Reading the interface between a nanobody and an ArsR family regulator

Our target is an ArsR family transcriptional regulator, or possibly one domain of it: MATLRERQGFRERVLTALYEATEGNRLLGVPGRKLRNDLRIPEDDLAAACTYLAGEGLITVDWEPGNTPSMVSLTHQGIRRMETEEEERG

Our starting binder is a nanobody of 120 residues: QLQLVESGGGLVQAGGSMRLSCAASGTISNYIVGWHRQAPGKQRELVARIAEDYTWLDDSVKGRFTISRDNTKNTVYLQMNSLKVEDTAVYYCAARLIDSDGSFGESGYWGQGTQVTVSS

In silico complex, binder last:
């Protein structure tokens, strides 16, 4: 079972990957299998990260069997979160 | 309230083609529309998605299926070519508002489904 710090890291990596792949376009989505493969996150940890982020209103998740998301997209709020972080870095 | 009606399903031989239609009761241009399928004994899966001009197709159907939309007819199409027996399923269309934060299952509107049967 991943530690709290590891789980928090998975959440951030998912958000970052979605933002980079979609360039802040909430009309685009990323297949969950692509996220798992690109980020090399265990299947259960990806599902937990997506469940958390959806509960926070930052992503939308369409699920498929086996606890892997079929499609993951940023919500408007998720895009705003990422763009606020970019401004603070920049 | 948006209503969706699928049509165009039926029996077709493997290697054949078929076009499904999803007719909406109102303006569809501000919706994300997805085609889902459910084979016997399996869970429903998203196979194609369209949002404005952006389309996505699952790897299992990429190169064989095409999704398109005609906003003047409020209709979304799924063109299915090179059909295989494993494409046999009930096909459902679903639509959710582009600005909604919910998934198709949480905030979407669903049609009743149309059966596609591919014989070998």

Nothing here has been made or tested, so structures and binding effects alike are computed. Residues are numbered sequentially along each chain, with no antibody numbering scheme.

Let's begin with the site. The binder's CDR2 gathers around target Leu27. Binder Ala51, Glu52 and Tyr54 lie against that leucine, and binder Arg49 hydrogen-bonds to its backbone. Nearby, binder Trp56 covers target Pro31 and Met71, and binder Asp58 forms a salt bridge with target Arg33. From CDR3, Ile98 also meets target Leu27, Asp99 pairs with target Arg26, and the following stretch runs past the target strand bearing Thr60 and Asp62. Each variant is built on, and compared with, the best design so far, which we call the parent sequence.

1. The D101T+G102V variant looks like a better binder than the parent sequence in the prediction. Binder Asp101 has a backbone hydrogen bond with target Thr60, whereas the new Thr101 and Val102 only graze the target. Backbone hydrogen bonds appear elsewhere, from binder Leu46 to target Glu64 and from binder Ser100 to target Thr60. The branched side chains may help by restricting the loop's shape, though we cannot separate their effects. Both mutations are carried forward.

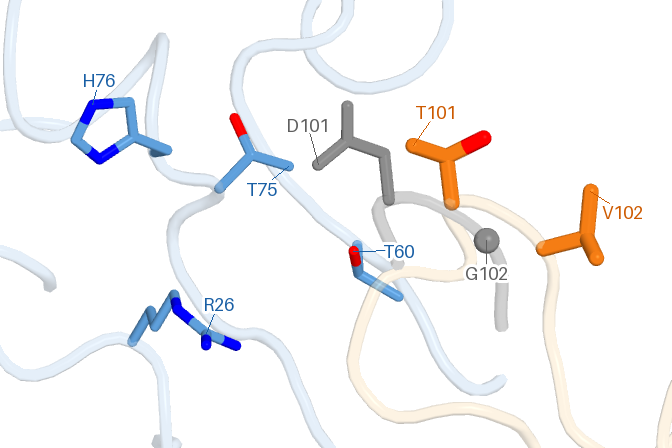
D101T+G102V near target Arg26, Thr60, Thr75 and His76, with old side chains in gray, new ones in orange and target residues in blue. Here and below, any dashes link polar atoms that lie close in one sampled model; only those that persist from model to model count as bonds in the text.

2. If R96K is applied to the binder, predicted binding stays about flat. Lysine keeps the arginine's salt bridge to target Asp62, which suggests that either positive side chain serves here. The backbone hydrogen bonds just gained by binder Leu46 and Ser100 disappear at no clear cost, so we should hesitate to credit them for the previous gain. The parent sequence keeps Arg96.

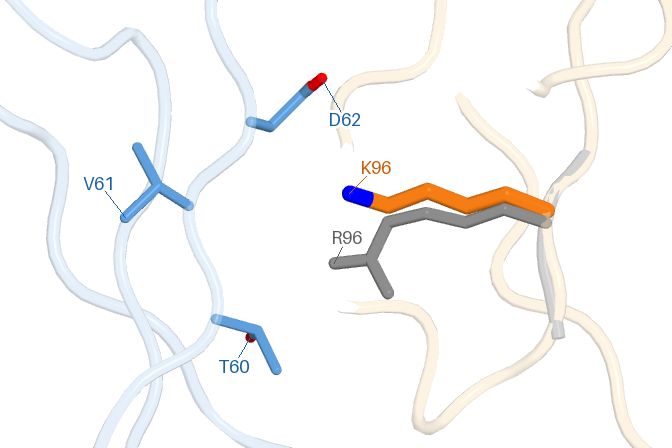
R96K beside target Thr60, Val61 and Asp62.

3. Adding Y54N+V102N to the binder is expected to make binding weaker. Like the tyrosine, binder Asn54 hydrogen-bonds to target Asn25 and rests against target Leu27 and Leu28, while binder position 102 stays at the fringe. The contacts therefore offer little explanation. A small amide may cover leucines less well than an aromatic ring does, but either mutation could be responsible, and neither is kept.

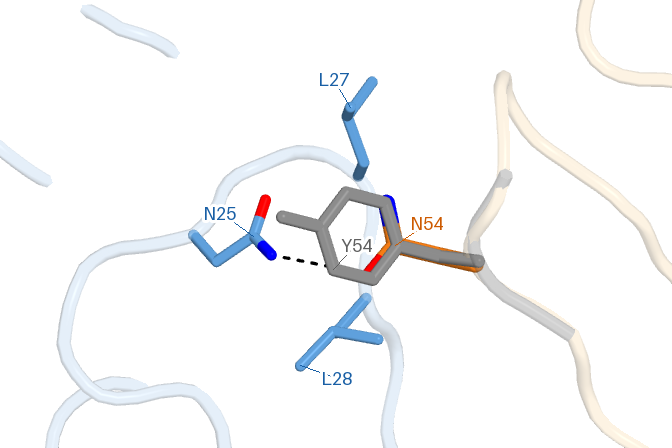
Y54N with target Asn25, Leu27 and Leu28.

4. R49I is predicted to be strongly unfavorable for binding. In the parent sequence, binder Arg49 hydrogen-bonds to the backbone of target Leu27 and leans on target Met71. With isoleucine, the binder cannot be placed reliably, so we have no new contacts to inspect. A short hydrocarbon branch plausibly lacks both the reach and the hydrogen-bond donors this position needs. Arg49 stays.

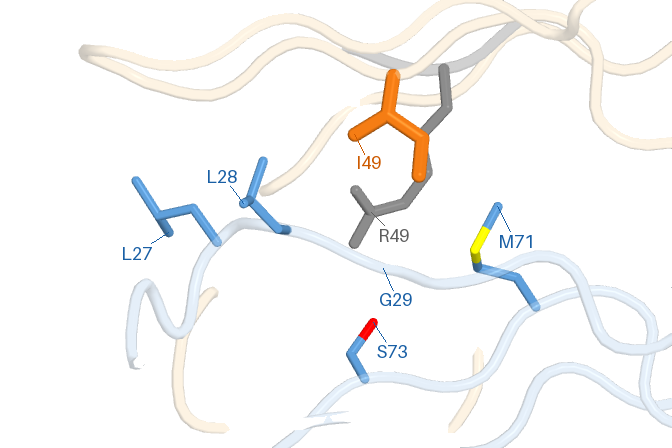
R49I among target Leu27, Leu28, Gly29, Met71 and Ser73.

5. The T101S variant, as modelled, looks like neither a better nor a worse binder than the parent sequence. Binder Thr101 only brushes target Thr60 and Thr75, and serine keeps a similarly faint contact with Thr60. The methyl group that distinguishes the two side chains seems to contribute little. We continue with Thr101.

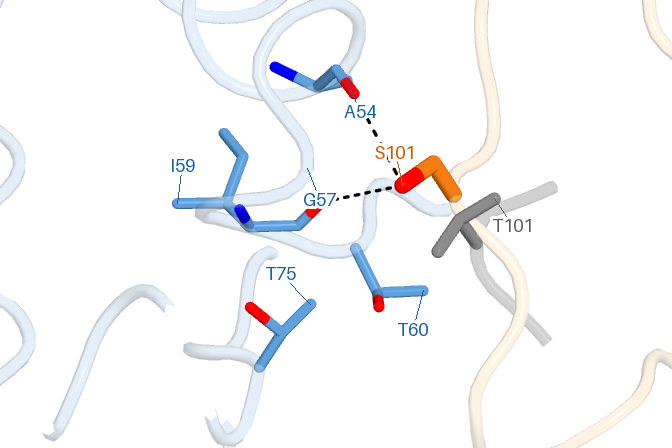
T101S near target Ala54, Gly57, Ile59, Thr60 and Thr75.

6. If A51I+W56F is applied, computed binding drops sharply. Binder Ile51 still meets target Leu27, and binder Phe56 still lies over target Pro31 and Met71, but their surroundings change. Binder Arg49 trades its bond to the target Leu27 backbone for a salt bridge with target Asp62, and binder His36 gains a hydrogen bond to target Glu64. Binder Gln43 leaves target Pro65, and binder Ser100 loses its bond to target Thr60. Extra bulk at 51, a smaller ring at 56, or both may spoil the fit. We keep neither.

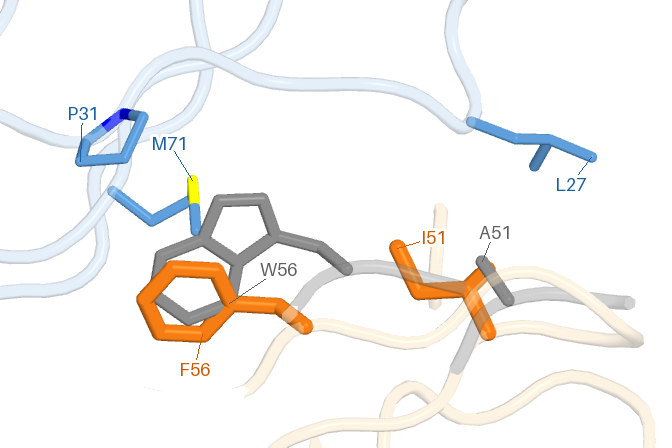
A51I+W56F against target Leu27, Pro31 and Met71.

7. Adding W56L should make predicted binding much weaker. Leucine touches the same target residues as tryptophan, Pro31 and Met71, so the partners alone don't explain the loss. A reasonable inference is that this nonpolar patch rewards the broad, flat face of an indole. That would also fit the phenylalanine variant, although a second mutation clouds that comparison. Trp56 remains in the binder.

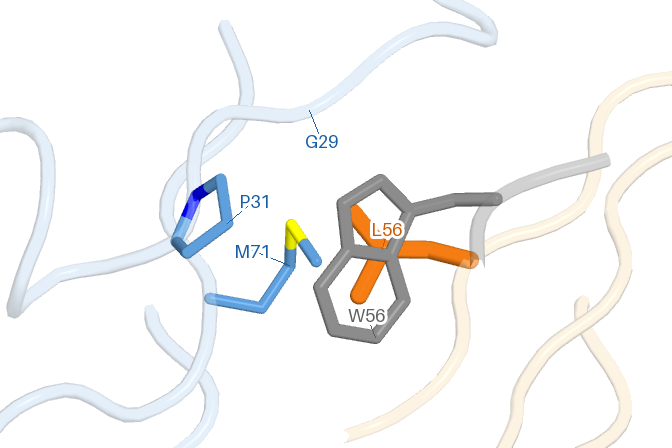
W56L beside target Gly29, Pro31 and Met71.

8. R49Y is computed to be highly unfavorable for binding. No dependable bound arrangement emerges to compare with the arginine's contacts at target Leu27 and Met71. Tyrosine is large and can donate a hydrogen bond, so those properties alone appear insufficient. Together with the isoleucine result, this suggests a need for arginine's charge or flexible reach. The parent sequence is unchanged.

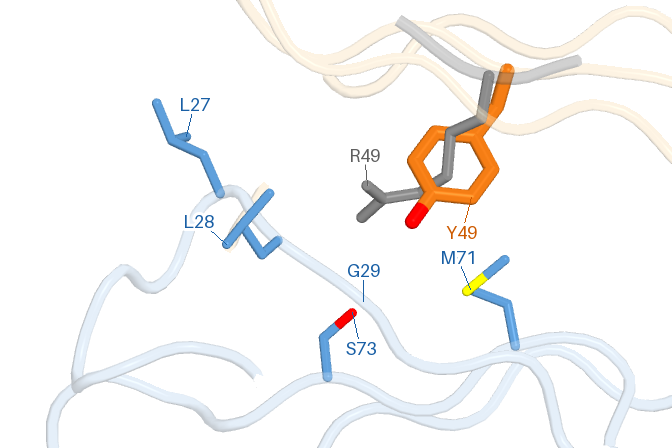
R49Y with target Leu27, Leu28, Gly29, Met71 and Ser73.

9. The A51F+T101N variant looks like a far worse binder than the parent sequence in the prediction. Beforehand, binder Ala51 sits against target Leu27 and binder Thr101 is peripheral. Afterward, the binder's placement is too uncertain to read. Both variants that enlarge position 51 fare badly, so crowding is a plausible cause, but neither isolates that position. Both mutations are set aside.

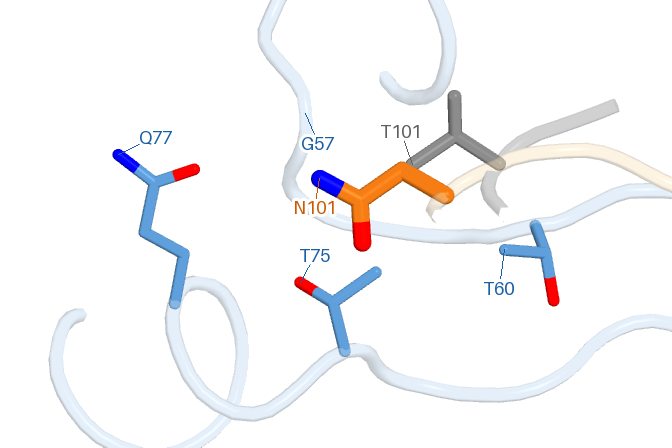
T101N near target Gly57, Thr60, Thr75 and Gln77.

10. If S103T+F104R is applied, predicted binding goes up. The binder shifts on the target, and these two positions leave target Asp62 for a helix. Binder Thr103 makes a backbone hydrogen bond with target Thr51 and nestles against target Ala54, while binder Arg104 also lies against Thr51. In the binder's framework, His36 engages target Glu64 and Arg44 replaces Gln43 at target Pro65, though in CDR3 Ser100 loses its bond to target Thr60. The gain may come from this whole rearrangement. Both mutations join the parent sequence.

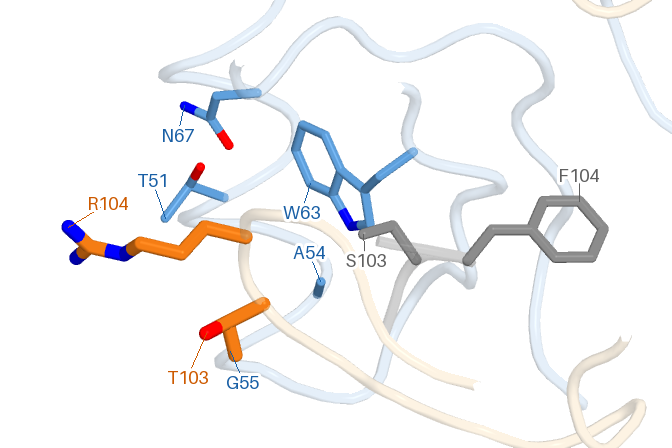
S103T+F104R, with the old binder laid onto the new pose, near target Thr51, Ala54, Gly55, Trp63 and Asn67.

11. Adding E106P is expected to make binding tighter. Binder Pro106 rests on target Pro65, just as the glutamate does, and the differences appear around it. Binder Arg96 now presses against target Val61, binder Ser107 hydrogen-bonds to that valine's backbone, and binder Thr103 takes over from Arg104 in packing against target Thr51. Proline offers a nonpolar ring and restricts the backbone, which may hold CDR3 in a shape suited to the strand. It is carried forward.

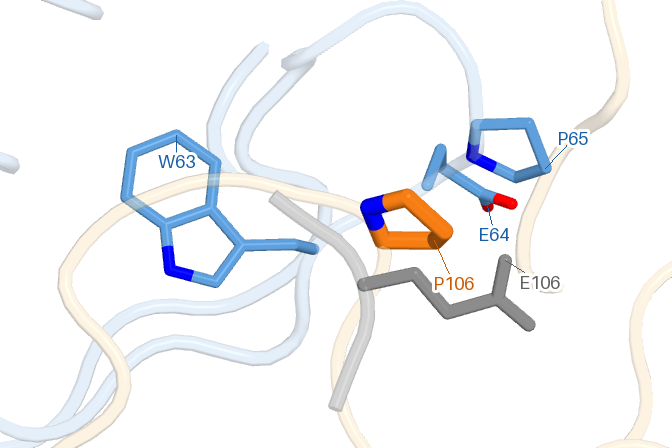
E106P beside target Trp63, Glu64 and Pro65.

12. R96K+S107R is unfavorable for predicted binding. Binder Lys96 preserves the arginine's contacts with target Thr60, Val61 and Asp62. Binder Ser107, however, hydrogen-bonds to the backbone of target Val61 and Trp63, and arginine in its place finds no lasting partner. Binder Val102 and Thr103 also lose their backbone bonds to target Trp63 and Thr51. Suspicion falls on S107R, although the neutral result for R96K alone comes from an earlier parent sequence and pose. Neither is retained.

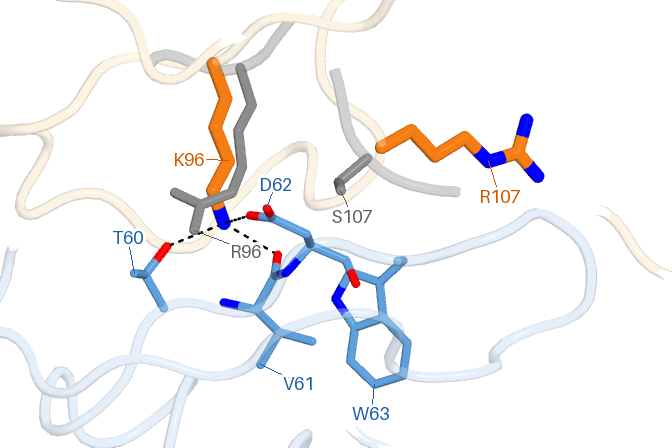
R96K+S107R along target Thr60, Val61, Asp62 and Trp63.

13. The I98A+R104F variant is modelled as a much worse binder than the parent sequence. Binder Ile98 lies against target Leu27, which alanine scarcely reaches. Binder Arg104 has only glancing contact with target Trp63 and Asn67, and the restored phenylalanine returns to target Asp62. Meanwhile, binder Arg96 lets go of target Val61, and binder His36 loses its packing against target Glu64. Lost nonpolar cover and a displaced loop could both contribute. We keep the parent sequence.

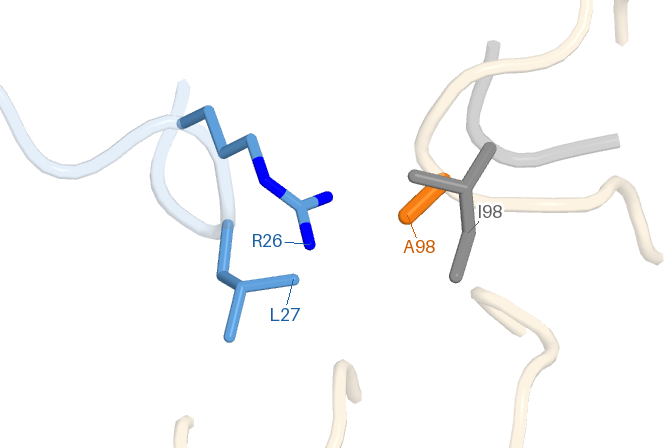
I98A next to target Arg26 and Leu27.

14. If T103Q+S107L is applied, binding is predicted to fall steeply. Binder Gln103 keeps the backbone bond with target Thr51 but loses threonine's close fit against Thr51 and Ala54. Binder Leu107 merely skims target Val61, without serine's hydrogen bonds. Binder Arg104 gains a hydrogen bond to target Asn67, while binder Arg96 and Val102 lose their holds on target Val61 and Trp63. Both replacements of Ser107 suggest that a small hydroxyl side chain suits this spot, though neither comes alone. These mutations are dropped.

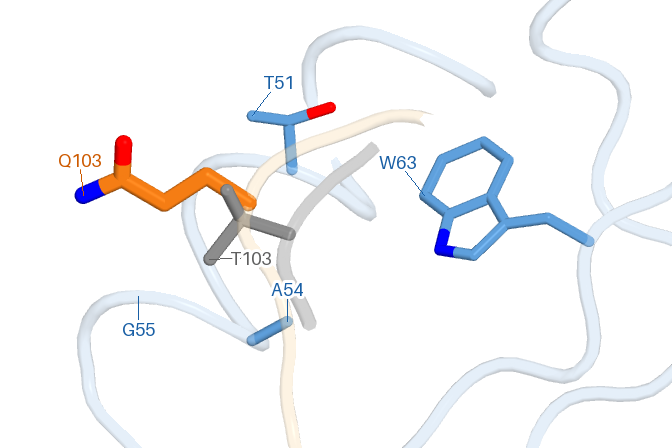
T103Q with target Thr51, Ala54, Gly55 and Trp63.

15. Adding D99T+P106A should make computed binding far weaker. Uncharged Thr99 in the binder cannot keep the aspartate's salt bridge to target Arg26, and binder Ala106 gives up the proline's contact with target Pro65. Binder Arg96 again releases target Val61, and binder His36 no longer packs against target Glu64. This fits a loop-shaping role for proline, but the lost charge could matter as much. The parent sequence stands.

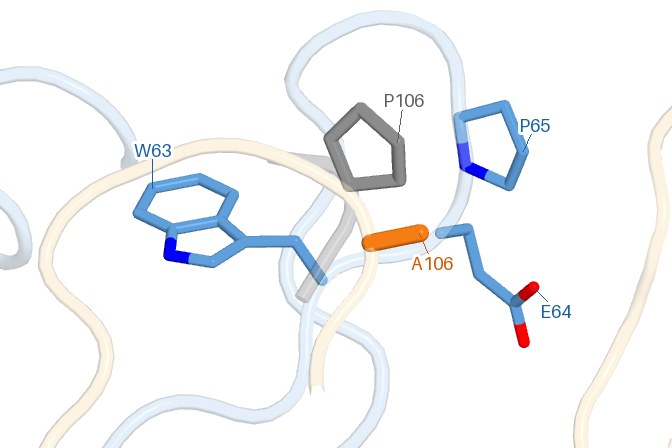
P106A near target Trp63, Glu64 and Pro65.

16. R49N is expected to be very unfavorable for binding. In this parent sequence, binder Arg49 hydrogen-bonds to target Ser73 and the Leu27 backbone, pairs with target Asp62 and lies along target Met71. With asparagine, no trustworthy placement is found. Asparagine is polar but short and neutral, so it probably cannot span those partners. Aliphatic, aromatic and amide replacements all fare badly, and Arg49 stays.

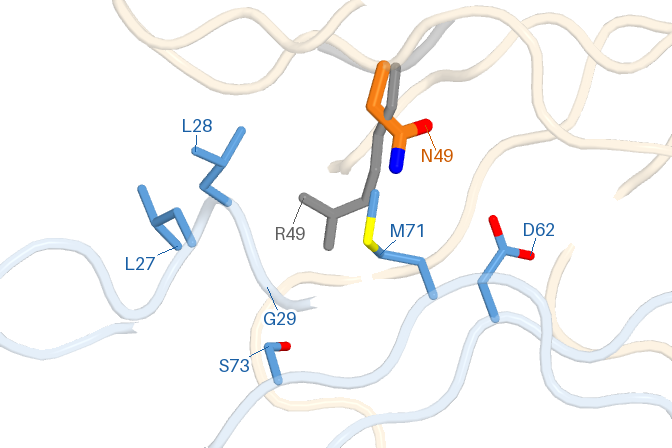
R49N among target Leu27, Leu28, Gly29, Asp62, Met71 and Ser73.

17. The D99Q+G105V variant looks, by prediction, like a far worse binder than the parent sequence. Binder Gln99 loses the salt bridge to target Arg26. Binder Gly105 makes a backbone hydrogen bond with target Asn67, whereas valine holds no consistent contact. Binder Arg104 picks up target Trp63 and Asn67, but binder Arg96 and Val102 lose their bonds to the target Val61 and Trp63. The missing charge, the loss of glycine's backbone freedom, or both may account for this. Neither mutation is kept.

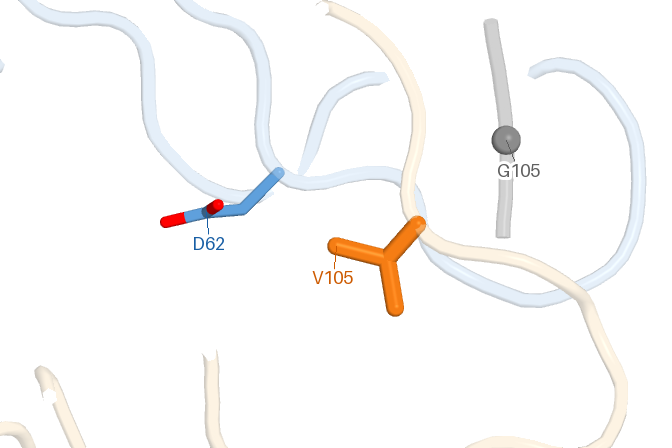
G105V near target Asp62, with the old binder laid onto the new pose.

The best design overall carries D101T+G102V+S103T+F104R+E106P, all in CDR3. It is predicted to bind far better than the start, and its interface is modelled with confidence.

Here is its sequence: QLQLVESGGGLVQAGGSMRLSCAASGTISNYIVGWHRQAPGKQRELVARIAEDYTWLDDSVKGRFTISRDNTKNTVYLQMNSLKVEDTAVYYCAARLIDSTVTRGPSGYWGQGTQVTVSS

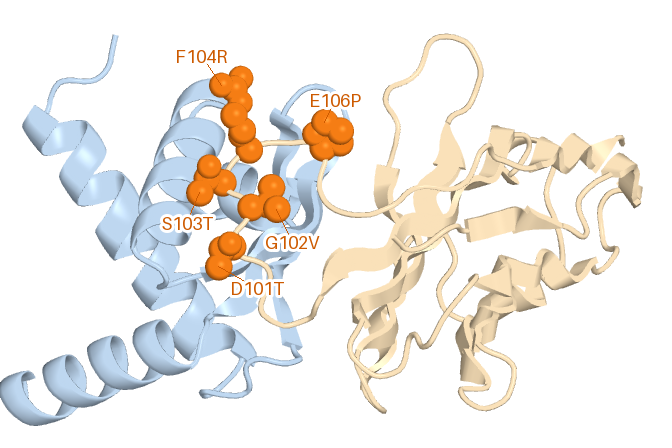
The whole final complex, with the target in pale blue, the binder in pale orange and the side chains that differ from the start as orange spheres.

So what does this target want from a binder? The clearest evidence is in CDR2, where the predictions favor a long, positive arginine at 49, reaching between target Leu27 and Asp62, and a broad tryptophan at 56 over target Pro31 and Met71. Paired mutations suggest, less firmly, that target Leu27 is best surrounded by the binder's small Ala51, aromatic Tyr54 and nonpolar Ile98, with a negative Asp99 facing target Arg26. Binder Asp58 at target Arg33 and the framework contacts around target Glu64 and Pro65 also belong to the interface, though no variant probes them.

In the rest of CDR3, the predictions favor a positive residue at 96 opposite target Asp62, Thr103 against the target helix with Arg104 beside it, glycine at 105, proline at 106 on target Pro65, and a small serine at 107 bonding to the target backbone. Of the gains, only the proline's is isolated. Position 101 accepts threonine or serine next to Val102, at least in the earlier pose. Above all, the predictions argue against replacing binder Arg49 or shrinking Trp56, and more tentatively against adding bulk at 51, 105 or 107, trimming 54 or 98, or removing the charge at 99.